Student: An arginine sits among acidic residues on a helix of our target, the DUF7344 domain-containing protein from Halorientalis. How does the starting nanobody meet that site?

The target is: MTPREYESDGRGLDSTADPSFDRWLELLAHRDRRLVLSTLAENGDERIPVSVLSDEVARERGDDVNPEAVLIDLHHVHLPKLSREDIIEYDPEESLVTYRGHDGLERCLRAVQDAAAD

The starting nanobody is: QVQLQESGGGLVQAGGSLRLSCATSTHISSRDIMAWFRQAPGKEREFVAVLHVSSGYIDYANSVKNRFTISRDNAKNTVYLQMNSLKPEDTAVYYCAAGVRAGRLYKASGYDNWGQGTQVTVSS

Backbone model:
């Protein structure tokens, strides 16, 4: 494989822009994942409990949203998906998350949040 | 906006105990994140303890773990910091802080509301 295939589009982004963009769109396609990512990006590199994340997601979605149901979905669906993409370090036994981040994903997240502003 | 008022500071000998109180102007909501920070002269405010009300999550700075306990009394709209086995290095102005976002639990920049502080001085 040659670097030229990679650069033929004249991109100003890093070397993974094309495959990364599709992956980021997949990650950003769910409101709860966007809320989790926003919270994590603000938290920085400190560990944060999954229960705090579920509570924040429930709070942002509305007063009638059950944080325990959100917690279950975070553990079973959202956090594993984010961990597989190396966006977070997820410790299910301790129920802790550390944000690894990615500048490209965060730029996309801000753009999506601006478009969905509510 | 919630207003915070600390009390309970003072002079105490090493090995002694103090209990700080943080009275809030409104009910402590399930959404609230309450924290204690402290600031020694010439230093930045440093994290001491945090309580995330709705989840019940509590954490402490390593330097105070097992000596300090954060708690709350909703009936009195008050958060407490019980400080046992005090050391001279615990000497600082102690601040109560409140926020509603889960980001930056351990950083002063994550908190929008602050009390004026209460002085704790631990003599040898």
């Amino acid at each position: 494989m040659t670097p030229r295939e990679y650069e033929s589009d004249g991109r100003g982004l890093d070397s993974t822009a094309d495959p990364s963009f599709d992956r980021w769109l997949e990650l950003l396609a769910h409101r709860d994942r966007r809320l989790v990512l926003s919270t994590l990006a603000e938290n920085g590199d400190e560990r944060i409990p999954v229960s705090v994340l579920s509570d924040e997601v429930a709070r942002e979605r509305g007063d009638d949203v059950n944080p325990e149901a959100v917690l279950i979905d975070l553990h079973h669906v959202h956090l594993p998906k984010l961990s597989r993409e190396d966006i977070i370090e997820y410790d299910p036994e301790e129920s802790l998350v550390t944000y690894r981040g990615h500048d490209g994903l965060e730029r996309c997240l801000r753009a999506v949040q601006d478009a969905a502003a509510d | 906006q919630v207003q915070l008022q600390e009390s309970g500071g003072g002079l105490v000998q090493a090995g002694g105990s103090l209990r700080l109180s943080c009275a809030t102007s409104t009910h402590i909501s399930s959404r609230d994140i309450m924290a204690w920070f402290r600031q020694a002269p010439g230093k930045e405010r440093e994290f001491v303890a945090v309580l995330h009300v709705s989840s019940g999550y509590i954490d402490y700075a390593n330097s105070v773990k097992n000596r300090f306990t954060i708690s709350r009394d909703n009936a009195k709209n008050t958060v407490y910091l019980q400080m046992n086995s005090l050391k001279p290095e615990d000497t600082a102005v102690y601040y109560c802080a409140a926020g509603v976002r889960a980001g930056r639990l351990y950083k002063a920049s994550g908190y929008d509301n602050w009390g004026q502080g209460t002085q704790v001085t631990v003599s040898s």

Tutor: Every structure and outcome here is a computational prediction, and none is measured. Numbering runs sequentially along each chain, without an antibody scheme.

That arginine is target R59, and binder R31 in CDR1 lies against it despite their like charges. In CDR2, H52 rests on target V52 and D55, S54 hydrogen-bonds to that aspartate, and Y57 covers target P49 and V52. In CDR3, R101 and R104 engage target E42, A102 sits against target E56, and Y106 against target E46.

Student: What happens with R31Y, A102K and R104Y?

Tutor: Predicted affinity is far lower. No reliable pose emerges, so only the old contacts offer clues. R31Y removes a likely repulsion, but R104Y takes a positive charge away from target E42, and lysine may crowd the space alanine fills beside target E56.

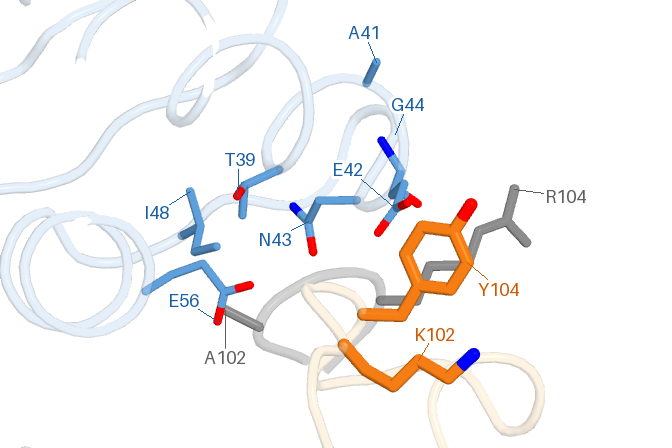
A102K and R104Y are laid onto the earlier pose near target E42, N43 and E56, with old side chains gray, new ones orange and target residues blue. Only one of the repeated predictions is pictured each time, with dashes for its possible hydrogen bonds; the discussion ignores those that don't recur across predictions.

Student: And H52R and S55N in CDR2, with R104K?

Tutor: The variant ranks far below the start, and its placement is uncertain. Binder S55 only grazes target S51 and V52, so the other mutations are likelier causes. Arginine may not fit the histidine's space, and lysine keeps R104's charge but lacks its flat, hydrogen-bonding guanidinium group.

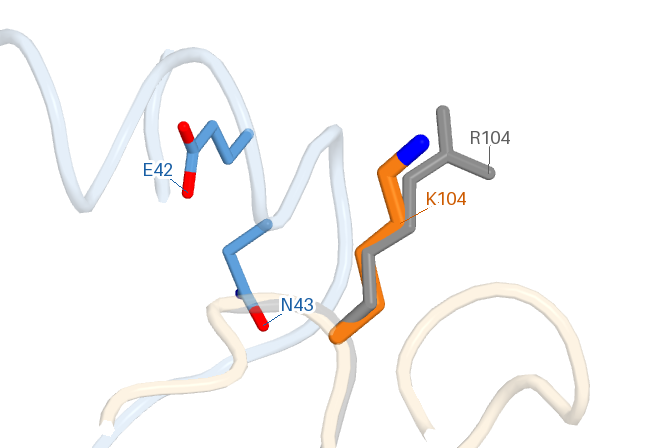
R104K is overlaid on the earlier pose beside target E42 and N43.

Student: What about R104K, Y106P and K107R, all in CDR3?

Tutor: This also ranks far lower, with no dependable pose. Proline removes the aromatic ring lying on target E46 and restricts the backbone, which may distort the loop. Binder K107 hardly reaches that glutamate to begin with.

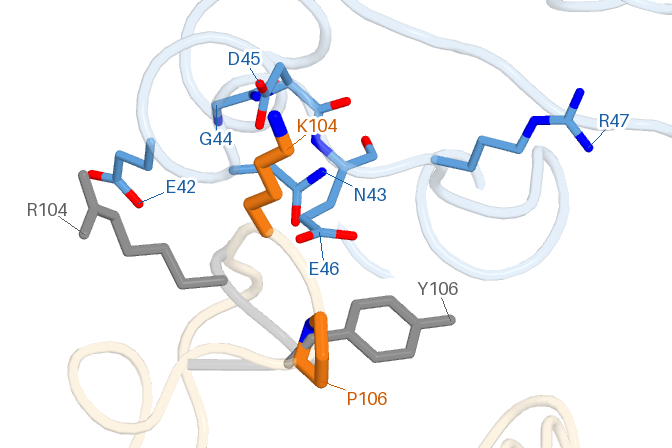
R104K and Y106P are placed on the earlier pose near target E42, N43 and E46.

Student: How does H52L fare with V100T and A102P in CDR3?

Tutor: Its predicted affinity is far lower, and the complex is unresolved. Binder V100 only brushes target E56 and R59. Leucine loses histidine's polar ring beside target D55, and proline removes a backbone NH near target E56, so either could be responsible.

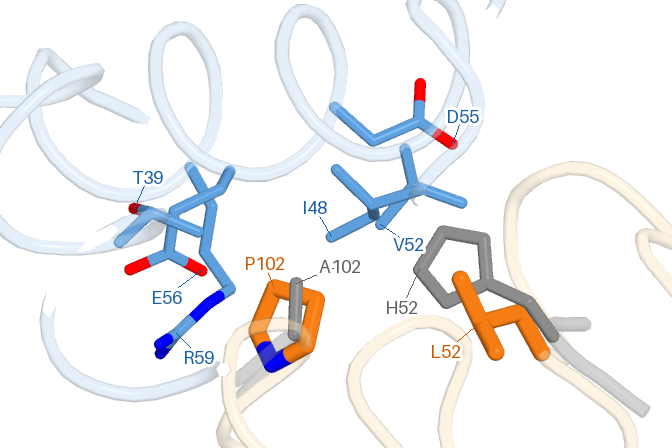
A102P and H52L appear with target V52, D55 and E56.

Student: Suppose Y57W comes with G103E and R104K in CDR3?

Tutor: That ranks lower, so the start remains the running best. The new contacts are uncertain, but binder G103 lies near target T39, E42 and N43, where an added glutamate could meet charge repulsion.

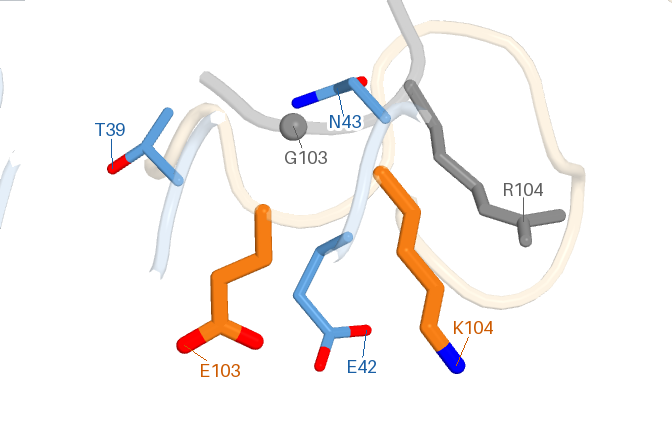
G103E and R104K are shown with target T39, E42 and N43.

Student: And Y57W with G103S?

Tutor: This pair ranks higher and becomes the running best. Tryptophan covers target P49 and V52 as tyrosine does, offering a broader ring to that nonpolar patch. S103 rests against target E42 and hydrogen-bonds to it. Binder R104 gains a salt bridge to the same glutamate, and the backbones of binder A102 and L105 gain hydrogen bonds to target N43. Either mutation, or both, could account for the gain.

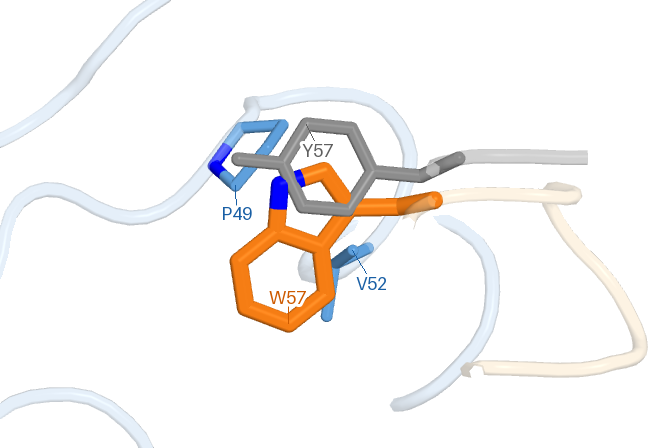
Y57W is shown against target P49 and V52.

Student: From there, what do A102S and Y106R do?

Tutor: They leave predicted affinity far lower, without a trustworthy pose. Arginine might seem suited to target E46, but it replaces an aromatic ring packed there. Serine adds a hydroxyl where alanine fits against target E56. The contacts don't settle which matters.

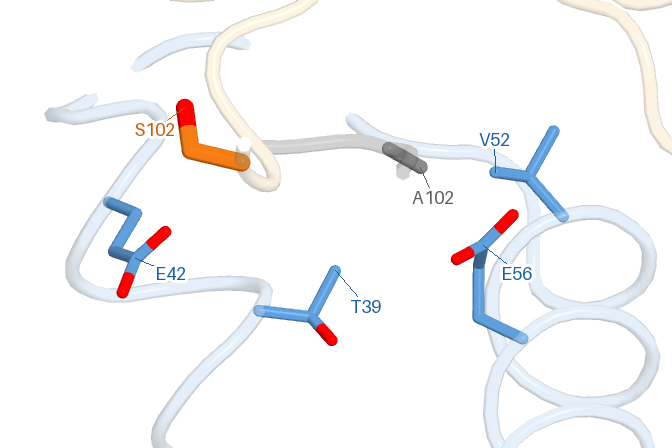
A102S is laid onto the earlier pose near target T39, E42, V52 and E56.

Student: What if H52L is paired with S103G?

Tutor: The design ranks lower, and its pose shifts. L52 still touches target V52 but loses histidine's contact with target D55 and its hydrogen bond to target E56. G103 gives up target E42 for a backbone bond to target N43. Binder L105 now reaches target V52, and binder R31's like-charge contact disappears, but backbone bonds from binder V100 to target R59 and binder A102 to target N43 are lost. The polar losses seem to outweigh the gains.

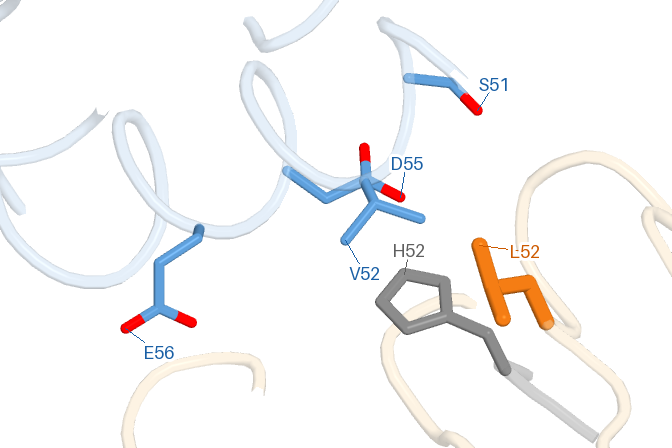
H52L appears beside target V52, D55 and E56.

Student: How about I33V in CDR1, with L105H and Y106F in CDR3?

Tutor: Predicted affinity is far lower, and no clear pose forms. In the running best, I33 only grazes target E56, Y106 lies on target E46, and L105 both leans on target N43 and bonds to it through the backbone. A polar histidine might disturb that arrangement, though this round cannot separate the mutations.

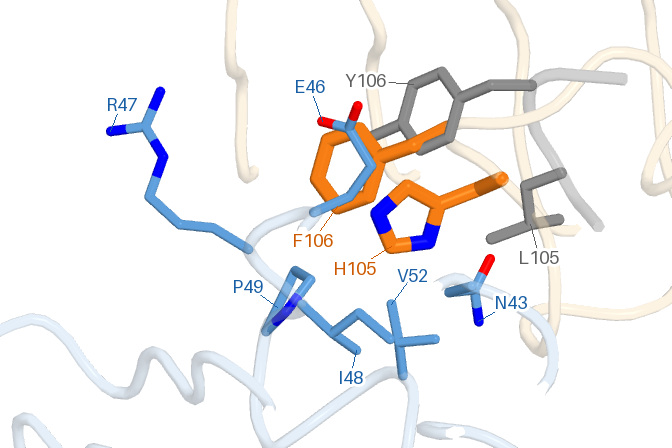
L105H and Y106F are shown with target N43, E46, I48 and V52.

Student: And Y106F alone?

Tutor: It ranks far higher and is carried forward. F106 keeps the contact with target E46 and adds target I48, suggesting that the ring settles better against a nonpolar side chain without its hydroxyl. Binder R101 gains a salt bridge to target E56, and binder R31 a backbone hydrogen bond to target R59. This points to I33V, L105H or both as the trouble in the previous round.

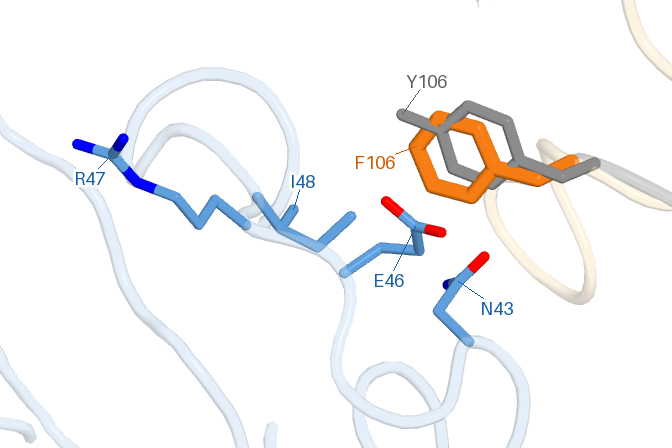
Y106F is shown beside target E46 and I48.

Student: What of H52Q with F106P?

Tutor: Predicted affinity is far lower, with no reliable placement. Proline removes the ring resting on target E46 and I48, while flexible glutamine may not reproduce histidine's fit against target V52 and D55.

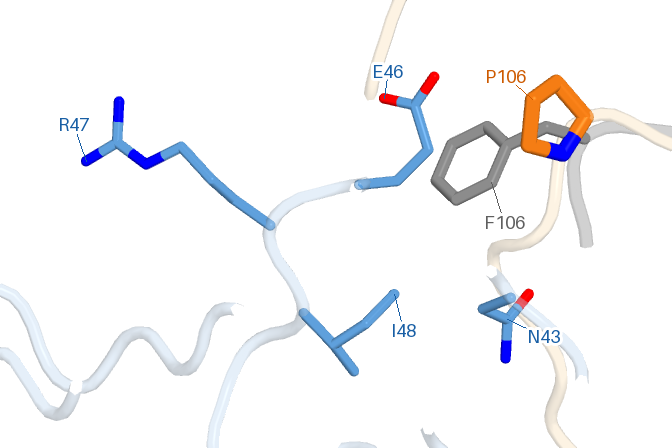
F106P is overlaid on the earlier pose near target E46 and I48.

Student: What comes of W57Y, V100T and S103G?

Tutor: The combination ranks below the running best. Y57 still covers target P49 and V52, and T100 keeps valine's backbone bond to target R59. G103, however, loses serine's close contact with target E42, and backbone bonds from binder R104 to target E42 and binder R31 to target R59 disappear. That supports keeping W57 and S103 without isolating either.

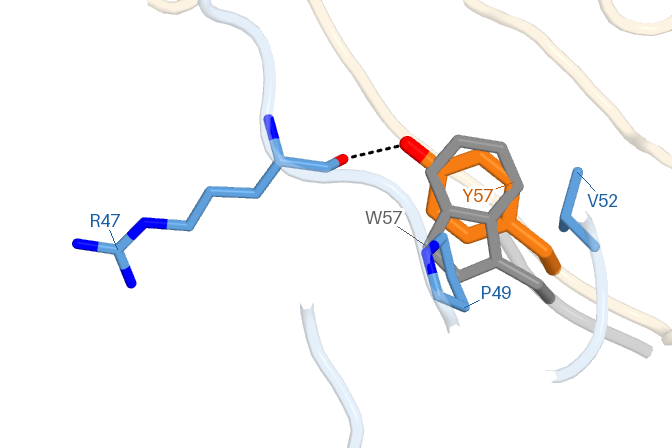
W57Y appears with target R47, P49 and V52.

Student: What about R31K and D32Y in CDR1, plus S54A in CDR2?

Tutor: Predicted affinity is higher, and all three join the running best. K31 keeps the backbone bond to target R59 without holding a positive charge against it, which plausibly relieves repulsion. A54 loses serine's hydrogen bond to target D55, but binder H52 gains one there. Binder position 32 makes no steady contact before or after, so its contribution is unexplained.

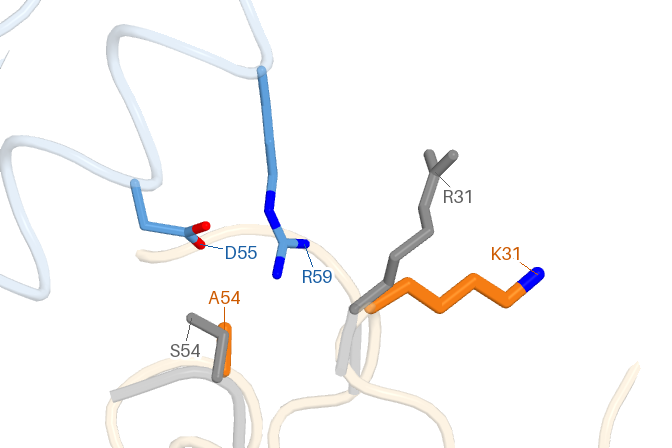
R31K and S54A are shown with target D55 and R59.

Student: And S55T, V100I and A102Y?

Tutor: They rank far lower, despite new contacts. T55 rests on target S51, Y102 reaches target D55 and R59 with hydrogen bonds, and binder F106 touches target N43. Meanwhile, I100 loses the backbone bond to target R59, Y102 loses the one to target E56, and binder H52 no longer bonds to target D55. The bulky tyrosine may displace interactions worth more than those it adds.

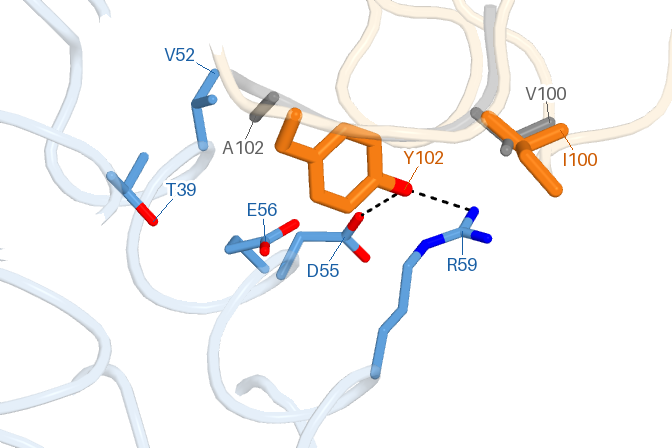
A102Y and V100I appear near target D55, E56 and R59.

Student: How do H52L and W57F compare?

Tutor: The pair ranks far lower and has no dependable pose. Leucine cannot supply histidine's hydrogen bond to target D55, and phenylalanine offers target P49 and V52 less surface than tryptophan. Both losses could contribute.

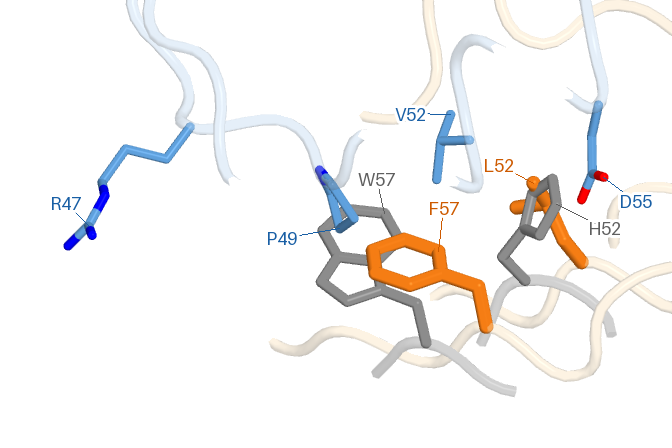
W57F and H52L are shown with target P49, V52 and D55.

Student: What about K31N, H52L and V100K?

Tutor: Again predicted affinity is far lower, with the placement uncertain. Besides removing the histidine at target D55, this may put lysine's positive charge near target R59. Binder K31 bonds through its backbone, so the effect of asparagine is unclear.

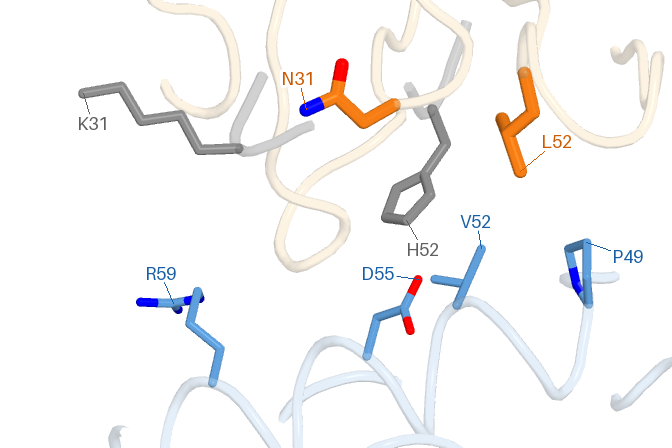
H52L and K31N appear with target V52, D55 and R59.

Student: And H52F with F106Y?

Tutor: That ranks far lower, and no convincing complex emerges. F52 keeps a ring but cannot hydrogen-bond to target D55. Y106 restores the hydroxyl near target E46 and I48, reversing a mutation that raises predicted affinity on its own.

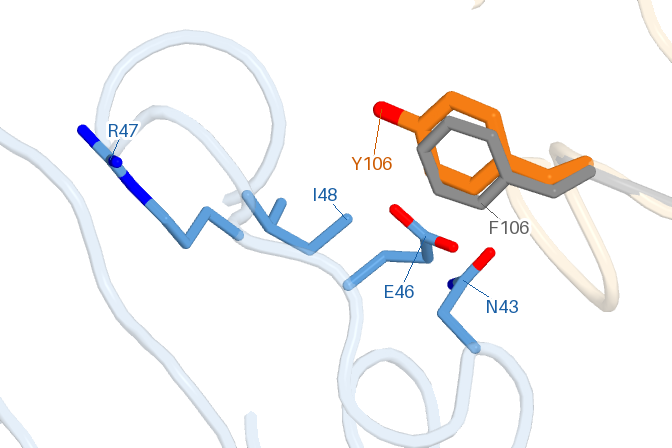
F106Y is shown near target E46 and I48.

Student: What do S55L, R101V and F106D give?

Tutor: Far lower predicted affinity, with no settled pose. Valine cannot make R101's salt bridges to target E56 and E60, and aspartate replaces a packed ring with a negative charge near target E46. Both seem likelier causes than S55L, which sits at the edge of the interface.

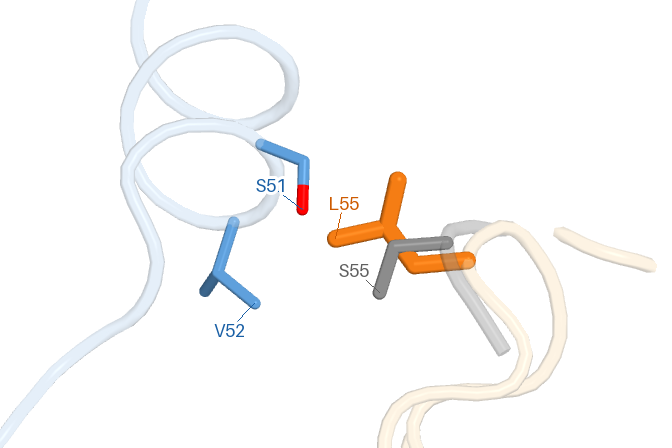
S55L is laid onto the earlier pose beside target S51 and V52.

Student: Which design ranks highest overall?

Tutor: The one carrying R31K, D32Y, S54A, Y57W, G103S and Y106F. Its predicted affinity is far higher than the start's, and its interface is modelled with confidence.

Its sequence is: QVQLQESGGGLVQAGGSLRLSCATSTHISSKYIMAWFRQAPGKEREFVAVLHVASGWIDYANSVKNRFTISRDNAKNTVYLQMNSLKPEDTAVYYCAAGVRASRLFKASGYDNWGQGTQVTVSS

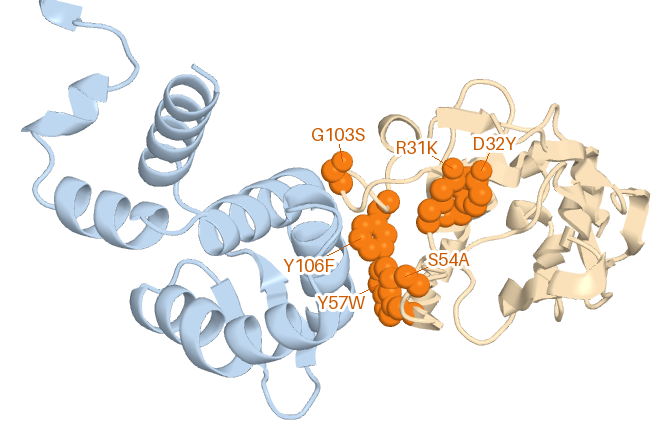
The whole final complex shows the target in pale blue and the binder in pale orange, with side chains that differ from the start as orange spheres.

Student: So what does this target want from a binder?

Tutor: The predictions favor a CDR3 that meets the acidic surface with arginines: R101 at target E56 and E60, and R104 at target E42. Between them they favor small residues, A102 and a hydrogen-bonding S103, with the loop's backbone from V100 to L105 bonding to target E42, N43, E56 and R59. The clearest preference is phenylalanine at binder 106, against target E46 and I48.

In CDR2 they favor the broad ring of W57 over target P49 and V52, and the polar ring of H52 beside target D55. Every variant replacing that histidine ranks lower, though none changes it alone. They appear to disfavor prolines in CDR3, bulk at binder 102, acidic side chains facing target E42 or E46, and positive charge pressed against target R59, although those lessons all come from combined mutations.